The target was a bacterial HTH tetR-type domain-containing protein: MGRKPTITRETLLDAAEAIVRAEGPQGLTIDQLAKAAGISKGGVQYSFASKDALVKALVDRWTDRFDQMLEPDRAASPAEFVRRYIAALRSSQNAMDAKMAGLMIAYIQNPENLSQTRAWYRSIFDRLSGDAPEAEAARVAFLAVEGLFLMQIIGLSEDGIPSSLLDDVERVLSRLLDRPL

The starting binder was a nanobody (VHH) of 125 residues: DVQLVESGGGLVQPGGSLRLSCAASGRTSLISATGWFRQAPGKAREFVVAIVSGVVFGDAVSLEGRFTISRDNAKNTVYLQINSLRPEDTAVYYCASSLRLSPSRVDEESYYDYWGQGTLVTVSS

Computed backbone of the complex, before any changes:
């Protein structure tokens, strides 16, 4: 009939994500993924040499999706960029439950991953740079939003980021734009 | 709309050095990443090194630290310094730029939105 599908990298990542959603990050091992995917440990290790590689791949996939939703080149101004950022963060909250958030902690413990995170933030602050009151307001709003995200990541917000707090940030940003400093 | 122009290629002796330039024009304030790729005769184009907002990405061990990327913000120019050139470094070198913020795929061609036409580096025997 047809030949069997080959296990793809994406299929392995879907299985790995399912393990994390079911058992948390501590349940994600090469052995557990091999069992879940129905292949040998060596079969998994061909695509992912280590647990660290799995963690990186899962977080990178989330970050790539977030970047695509953000579409940063479509923002005409620092304030518009931050509004787009908040919208992307709201849209991504369904994918970021408490167990998936734990992967972010594991991710940054690797120095190479931390370097990627630094580049991410530098790129954003370059987009928000300048001495204009709008840019200042945008930077403050961004930091407030990232403070909320960090609280989610480290487990201080088990139910995710409250939508009302994101609403507050947007409202304060709008007020600052109406009354430049 | 970003335009990239490479320069600095040429014929060089083994052990020599070259400094390649990637000059950007147009909407350069939106560029977050600049990468260098190369294509040797008869081979697929391969990633060399990238710089994303001052952070360098590339496998310095596999290139033995011979390739150094840097950026001059005042000139909107990214440089690739290539030292201790070898015949296997003979290739057309391309610069590319990306508007994306995530650097997770900087070694992939699909990550980059704009490409230069390339500059030829020939390392003679």
């Amino acid at each position: 009939m047809g030949r069997k599908p080959t296990i793809t990298r994406e299929t392995l990542l879907d299985a790995a994500e399912a393990i994390v959603r079911a058992e948390g990050p501590q349940g994600l091992t090469i052995d557990q993924l091999a069992k879940a995917a129905g292949i040998s440990k060596g079969g998994v290790q061909y695509s992912f040499a280590s647990k660290d590689a799995l963690v990186k791949a899962l977080v990178d996939r989330w970050t790539d999706r977030f970047d695509q939703m953000l579409e940063p080149d479509r923002a005409a101004s620092p304030a518009e960029f931050v509004r787009r950022y908040i919208a992307a963060l709201r849209s991504s909250q369904n994918a970021m439950d408490a167990k998936m958030a734990g992967l972010m902690i594991a991710y940054i413990q690797n120095p190479e991953n931390l370097s990627q995170t630094r580049a991410w933030y530098r790129s954003i602050f370059d987009r928000l740079s300048g001495d204009a009151p709008e840019a200042e307001a945008a930077r403050v709003a961004f930091l407030a939003v990232e403070g909320l995200f960090l609280m989610q990541i480290i487990g201080l917000s088990e139910d995710g980021i409250p939508s009302s707090l994101l609403d507050d940030v947007e409202r304060v940003l709008s007020r600052l734009l109406d009354r430049p400093l | 709309d970003v335009q990239l122009v490479e320069s600095g290629g040429g014929l060089v002796q083994p052990g020599g050095s070259l400094r390649l330039s990637c000059a950007a024009s147009g909407r350069t304030s939106l560029i977050s990443a600049t990468g260098w790729f190369r294509q040797a005769p008869g081979k697929a184009r391969e990633f060399v090194v990238a710089i994303v907002s001052g952070v360098v990405f590339g496998d310095a061990v596999s290139l033995e630290g011979r390739f150094t990327i840097s950026r001059d913000n005042a000139k909107n120019t990214v440089y690739l310094q290539i030292n201790s050139l070898r015949p296997e470094d003979t290739a057309v070198y391309y610069c590319a730029s990306s508007l994306r913020l995530s650097p997770s795929r900087v070694d992939e061609e699909s990550y980059y939105d704009y490409w230069g036409q390339g500059t030829l580096v020939t390392v003679s025997s």

The site was mostly helical. One side was acidic, with target D60, D64 and D67 leading to a loop bearing P72 and D73. The other ran from target S115 to R127 and included A119, W120 and R122. The nanobody's CDR2 loop lay against this second stretch, CDR1 touched its end, and CDR3 spanned both sides.

Residues are numbered sequentially along each chain, not by an antibody scheme. Structures and binding effects alike were computed by a model, not measured. Each step mutated the running best, initially the starting design.

The first step was S102->P in CDR3. The serine hydrogen-bonded to target D64, made a backbone hydrogen bond to D67, and rested against D67 and W120. Predicted binding went sharply downward, and the variant could not be placed reliably on the target. Proline lacks an amide hydrogen and restricts the backbone, so it probably disturbed this hydrogen-bonded part of the loop.

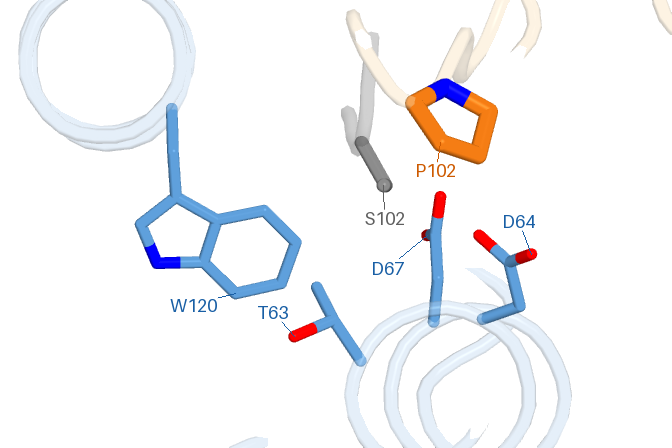
S102->P laid onto the earlier design's pose, with the old side chain gray, the new one orange, and target T63, D64, D67 and W120 blue. The close-ups each come from a single predicted structure, whose polar contacts are dashed; the text goes by what most predictions agree on, which may be fewer bonds.

Step 2 combined G54->Q in CDR2 with R100->Q and S102->L in CDR3. Binder G54 only grazed target R122, and binder R100 grazed D67 and Q68, while the serine sat closely among target D64, D67 and W120. The combination appeared highly detrimental to predicted binding and gave no dependable pose. Leucine may have been too bulky for the serine's place, but the three effects could not be separated.

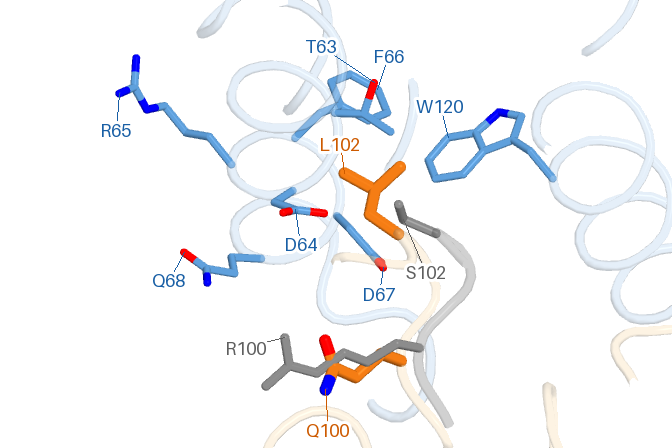
S102->L and R100->Q laid onto the earlier design's pose, near target D64, D67, Q68 and W120.

Step 3 made R27->N and S32->I in CDR1 and V52->P in CDR2. The arginine and serine lightly touched target D73 and S123, respectively, and the valine packed against A119. Together the mutations greatly weakened modelled binding, leaving the binder's position uncertain. Proline might have distorted CDR2, although either CDR1 mutation could also have contributed.

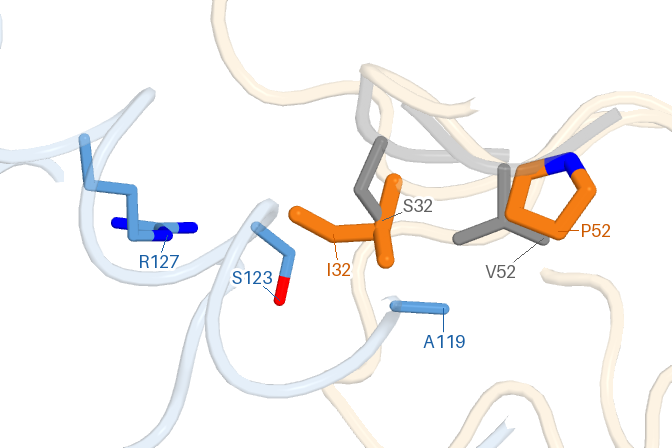
V52->P and S32->I with target A119, S123 and R127.

Step 4, S53->N, replaced a CDR2 serine that lay against target R122 and hydrogen-bonded to S123 and D126. Following this mutation, predicted binding was severely reduced. No trustworthy pose emerged, but the larger asparagine plausibly lacked room so near the helix.

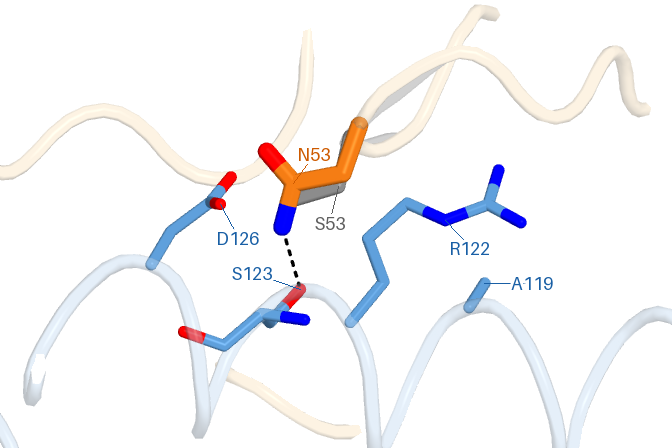
S53->N with target A119, R122, S123 and D126.

Step 5 was L101->Y. This CDR3 leucine nestled among target P72, F81, W120 and S123, with a backbone hydrogen bond to D67. The variant was predicted to be strongly affinity-lowering, and its contacts could not be assigned. The largely nonpolar recess probably suited leucine better than a longer, rigid ring with a polar tip.

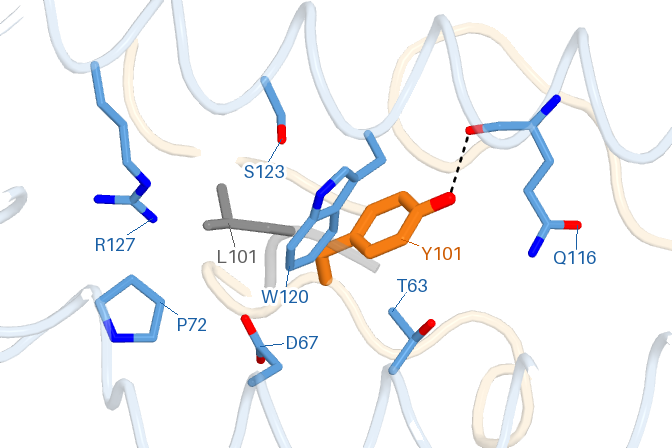
L101->Y with target D67, P72, W120 and S123.

Step 6, F57->Y, added a hydroxyl to a CDR2 ring that leaned on target Q116 and A119. Computed binding fell steeply, and no convincing complex was found. The hydroxyl may have lacked space or a hydrogen-bond partner, though the contacts did not explain so large a loss.

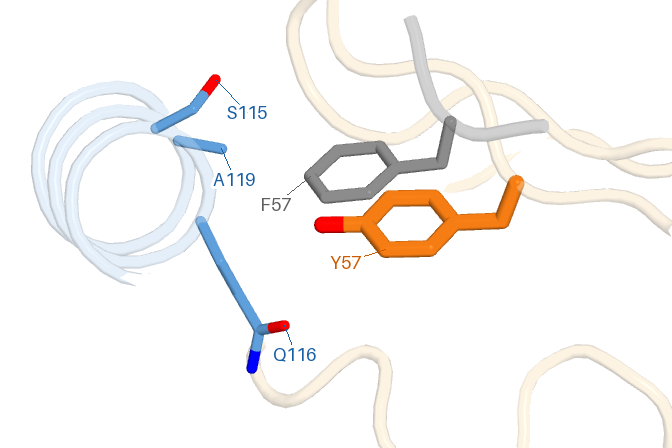
F57->Y with target S115, Q116 and A119.

Step 7 made R100->L alone, changing the CDR3 arginine that brushed target D67 and Q68. It appeared very harmful to predicted binding, again without a reliable pose. Such light contact offered little explanation, but the positive charge may have complemented the acidic surface from a distance.

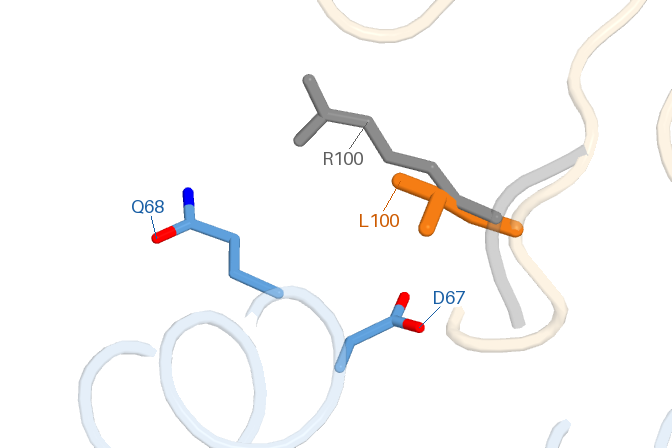
R100->L laid onto the earlier design's pose, beside target D67 and Q68.

Step 8 combined F57->V, L99->Y and S102->A. The phenylalanine touched target Q116 and A119, the CDR3 leucine touched D73 and made a backbone hydrogen bond to R127, and the serine engaged D64, D67 and W120. The set left modelled binding about as it was, so the starting design remained the running best.

The valine scarcely reached target Q116, and the tyrosine kept D73 but lost the bond to R127. Alanine gave up the bond to target D64, yet kept the backbone bond to D67 and fitted against T63, D67 and W120. This suggested that small size mattered more than a hydroxyl at binder position 102, although gains and losses could have cancelled.

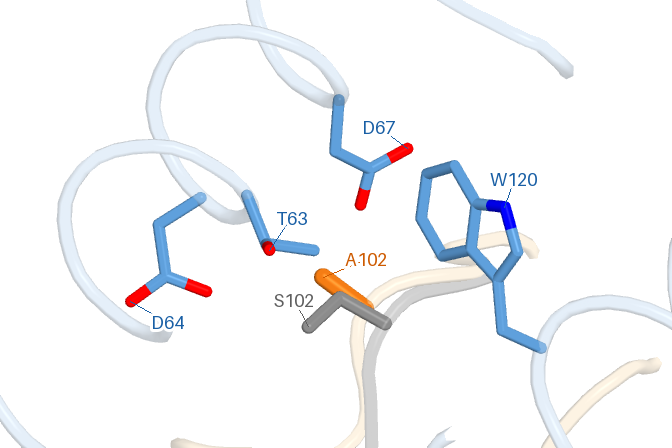
S102->A with target T63, D64, D67 and W120.

Step 9 made S53->G, L99->F and S104->E. Binder S53 hydrogen-bonded to target S123 and D126, binder L99 met D73 and R127, and S104 in CDR3 touched target D60 and hydrogen-bonded to D64. Following these mutations, predicted binding was reduced. All those hydrogen bonds disappeared, and binder L101 lost contact with target P72 and S123. The glutamate sat close to target D60, making charge repulsion a plausible cause, though it was not tested alone.

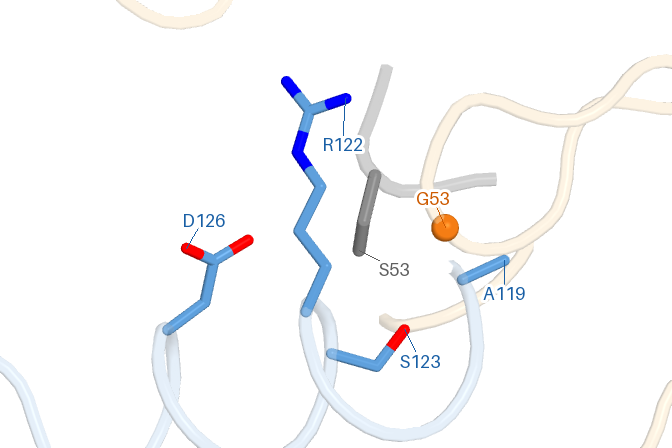
S53->G with target A119, R122, S123 and D126.

Step 10, L101->R, returned to the leucine lodged among target P72, F81, W120 and S123. The variant was computed to have much lower affinity and had no well-defined placement. Burying a charge among nonpolar groups is costly, and together with the tyrosine result this suggested a recess suited to a moderately sized hydrophobic side chain.

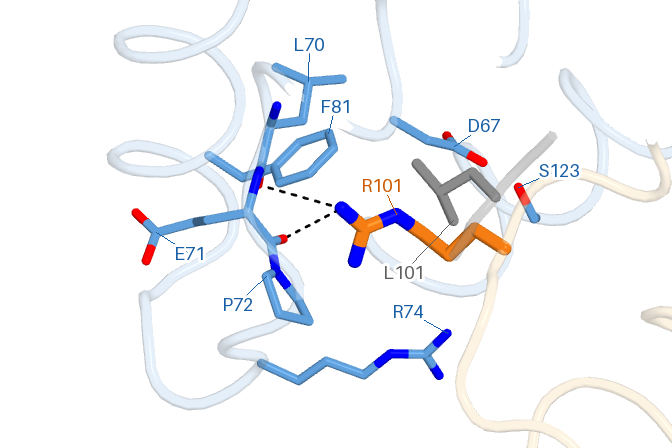
L101->R with target D67, L70, P72, F81 and S123.

Step 11 was V55->I in CDR2, where valine rested on target A119 and R122. Predicted binding moved upward, and the variant became the running best. Isoleucine kept both contacts and reached target R118. Binder F57 also gained contact with target S115 and binder L30 with D73, while binder S102 stopped packing against D67. The extra carbon probably covered more of the helix while preserving valine's branched shape.

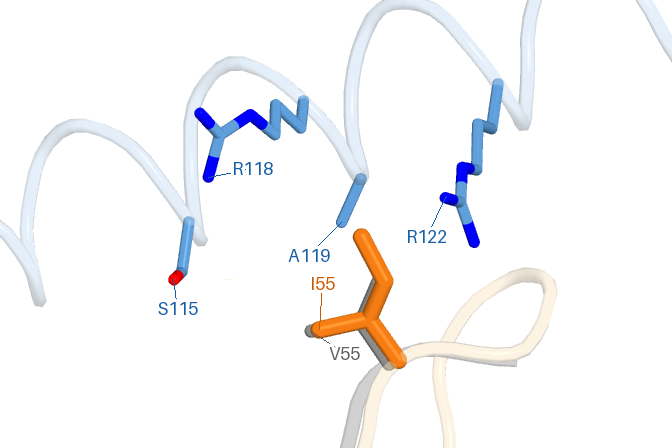
V55->I with target S115, R118, A119 and R122.

Step 12 made R100->Y in the design carrying I55, where the arginine only skimmed target D67. It appeared detrimental to predicted binding. Tyrosine packed against target D67, while binder L30 lost its contact with D73. As with leucine, removing a positive charge near the acidic surface may have been the cost, and closer packing did not repay it.

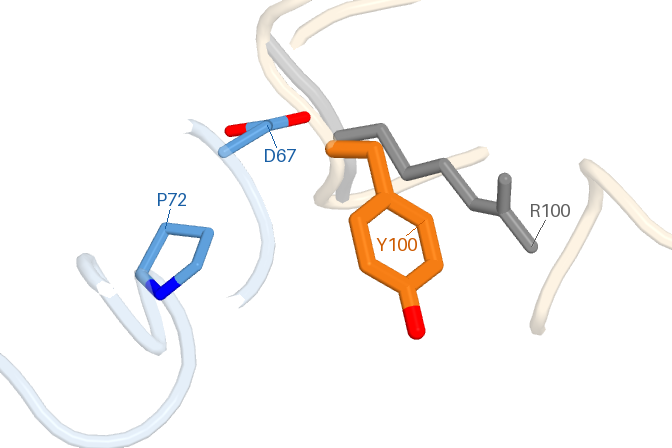
R100->Y with target D67 and P72.

Step 13, S104->H, changed the serine that touched target D60 and hydrogen-bonded to D64. The mutation strengthened modelled binding and joined I55 in the running best. Histidine preserved both interactions and added packing against target D64, although binder L101 lost contact with F81. Its ring probably offered more surface and a hydrogen-bond donor without the negative charge that glutamate had brought.

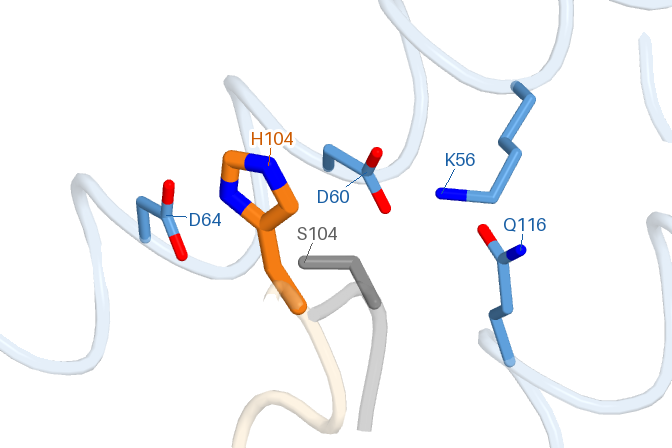
S104->H with target K56, D60, D64 and Q116.

Step 14 was S102->E. The serine now hydrogen-bonded to target T63 and D64 and retained its backbone bond to D67. Afterward, predicted binding was greatly reduced, with no credible bound arrangement. A longer, negatively charged side chain probably met both crowding and repulsion between the target's aspartates.

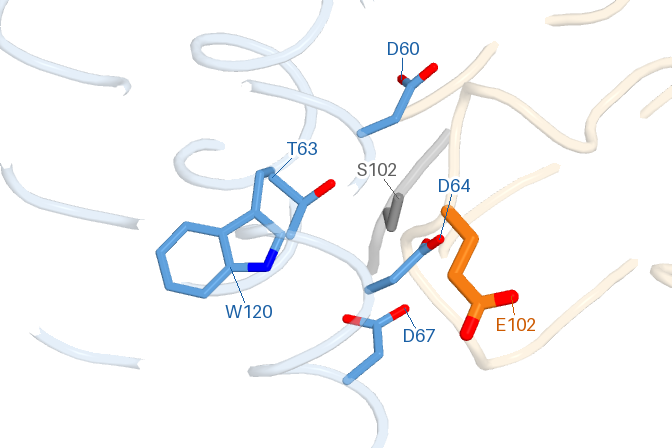
S102->E laid onto the earlier design's pose, near target D60, T63, D64, D67 and W120.

Step 15, P103->R, replaced a CDR3 proline lying against target Q116. The variant was predicted to be markedly affinity-lowering. Yet arginine kept that contact, reached target A119 and hydrogen-bonded to S123, so the new contacts did not explain the loss. Proline may have been holding the loop in a favorable shape.

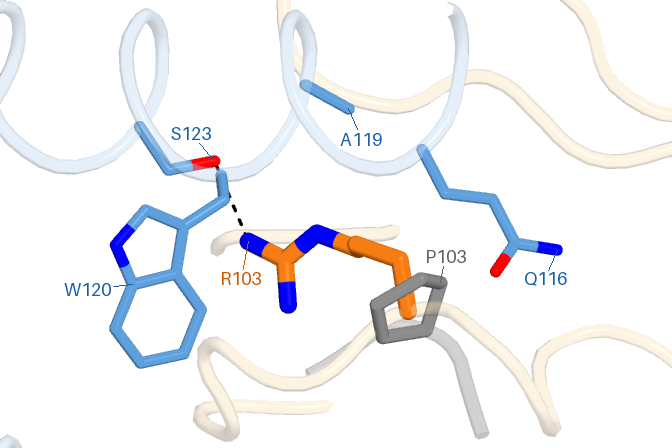
P103->R with target Q116, A119, W120 and S123.

Step 16 made L99->F alone, at the leucine that touched target D73 and formed a backbone hydrogen bond to R127. Computed binding showed no clear movement, and the mutation was not kept. Phenylalanine preserved both interactions. Binder R27 gained a hydrogen bond to the backbone of target D73, and binder L30 and L101 reached target A75 and L70, respectively, but these additions brought no evident benefit.

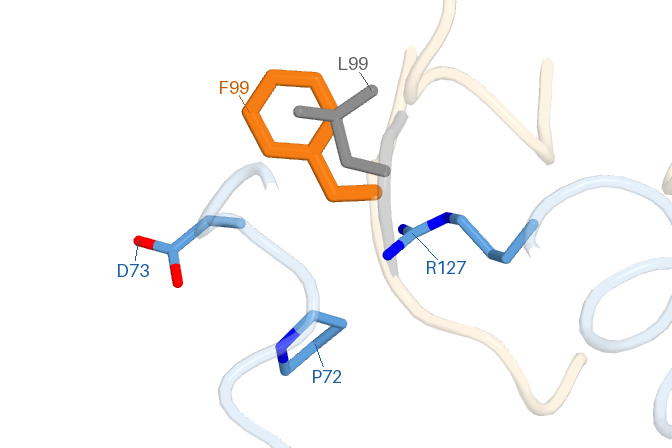
L99->F with target P72, D73 and R127.

Step 17 combined S53->G, L99->F and E109->P. The serine lay against target R122 and S123 and hydrogen-bonded to S123 and D126, the leucine met D73 and R127, and the CDR3 glutamate had no lasting target contact. The combination appeared beneficial to predicted binding, and all three mutations entered the running best.

Glycine only grazed the helix, phenylalanine kept the leucine's interactions, and proline made no stable contact, while binder L30 gained target A75. This step alone could not assign credit. The first two mutations had also been present in step 9, which added suspicion to S104->E there, although the background differed.

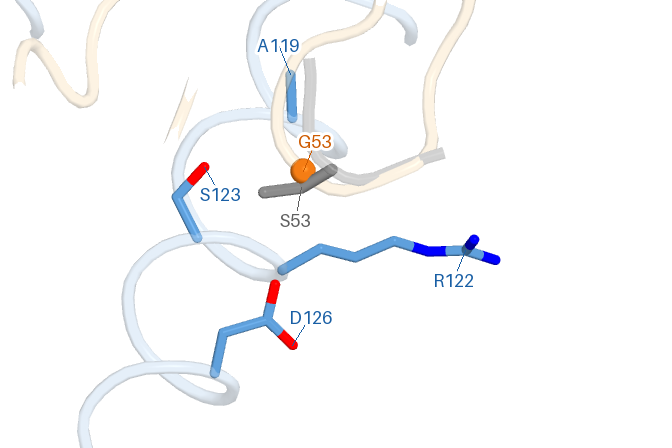
S53->G beside target A119, R122, S123 and D126.

Step 18, G53->S, restored serine where glycine lightly touched target A119, R122, S123 and D126. The reversal weakened predicted binding, so glycine stayed. Serine recovered its hydrogen bonds to target S123 and D126, and binder R105 gained a salt bridge to D64. However, the binder's framework R71 lost its salt bridge to target D126, and binder S102 lost its hydrogen bonds to T63 and D64. This isolated a predicted benefit of glycine in this background. Consistent with the asparagine result, less bulk here may have let the rest of the interface settle better.

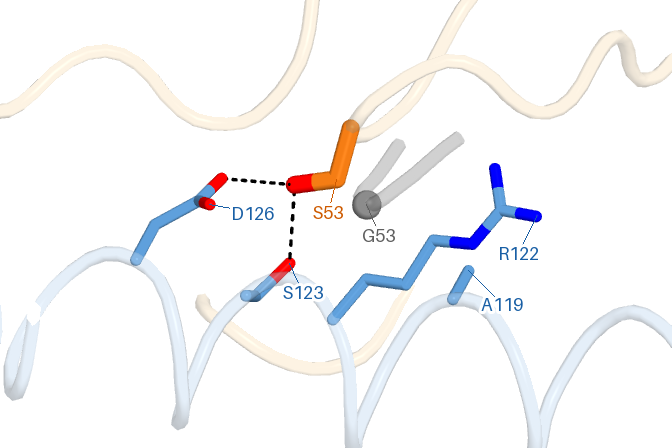
G53->S with target A119, R122, S123 and D126.

The overall best design came from step 17 and carried S53->G, V55->I, L99->F, S104->H and E109->P. It had a confidently modelled interface and was predicted to bind far better than the start.

Its sequence was: DVQLVESGGGLVQPGGSLRLSCAASGRTSLISATGWFRQAPGKAREFVVAIVGGIVFGDAVSLEGRFTISRDNAKNTVYLQINSLRPEDTAVYYCASSFRLSPHRVDEPSYYDYWGQGTLVTVSS

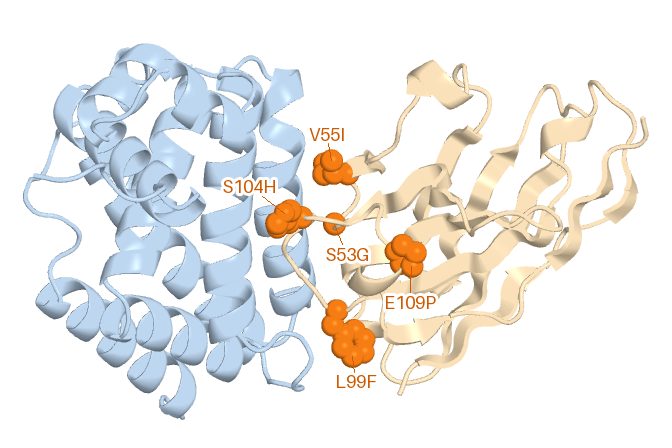
The whole final complex, with the target pale blue, the binder pale orange, and side chains that differ from the start as orange spheres.

On the target's acidic side, the predictions favored a closely fitted CDR3. Binder L101 supplied a medium-sized hydrophobic side chain near target P72, the small S102 hydrogen-bonded to target T63, D64 and D67, and P103 lay against target Q116. Binder H104 offered a polar ring to target D60 and D64. Arginine was preferred at binder position 100 despite its slight contact, while position 99 accepted leucine or phenylalanine.

Along the helix bearing target A119, the predictions favored glycine at binder position 53 amid nonpolar packing from V52, I55 and F57. Binder R27, L30 and R71 completed the interface at target D73, R127 and D126, respectively. The predictions argued against tyrosine or arginine at binder position 101, bulk or proline at 102, arginine at 103, asparagine at 53, tyrosine at 57, and acidic side chains facing the target's aspartates.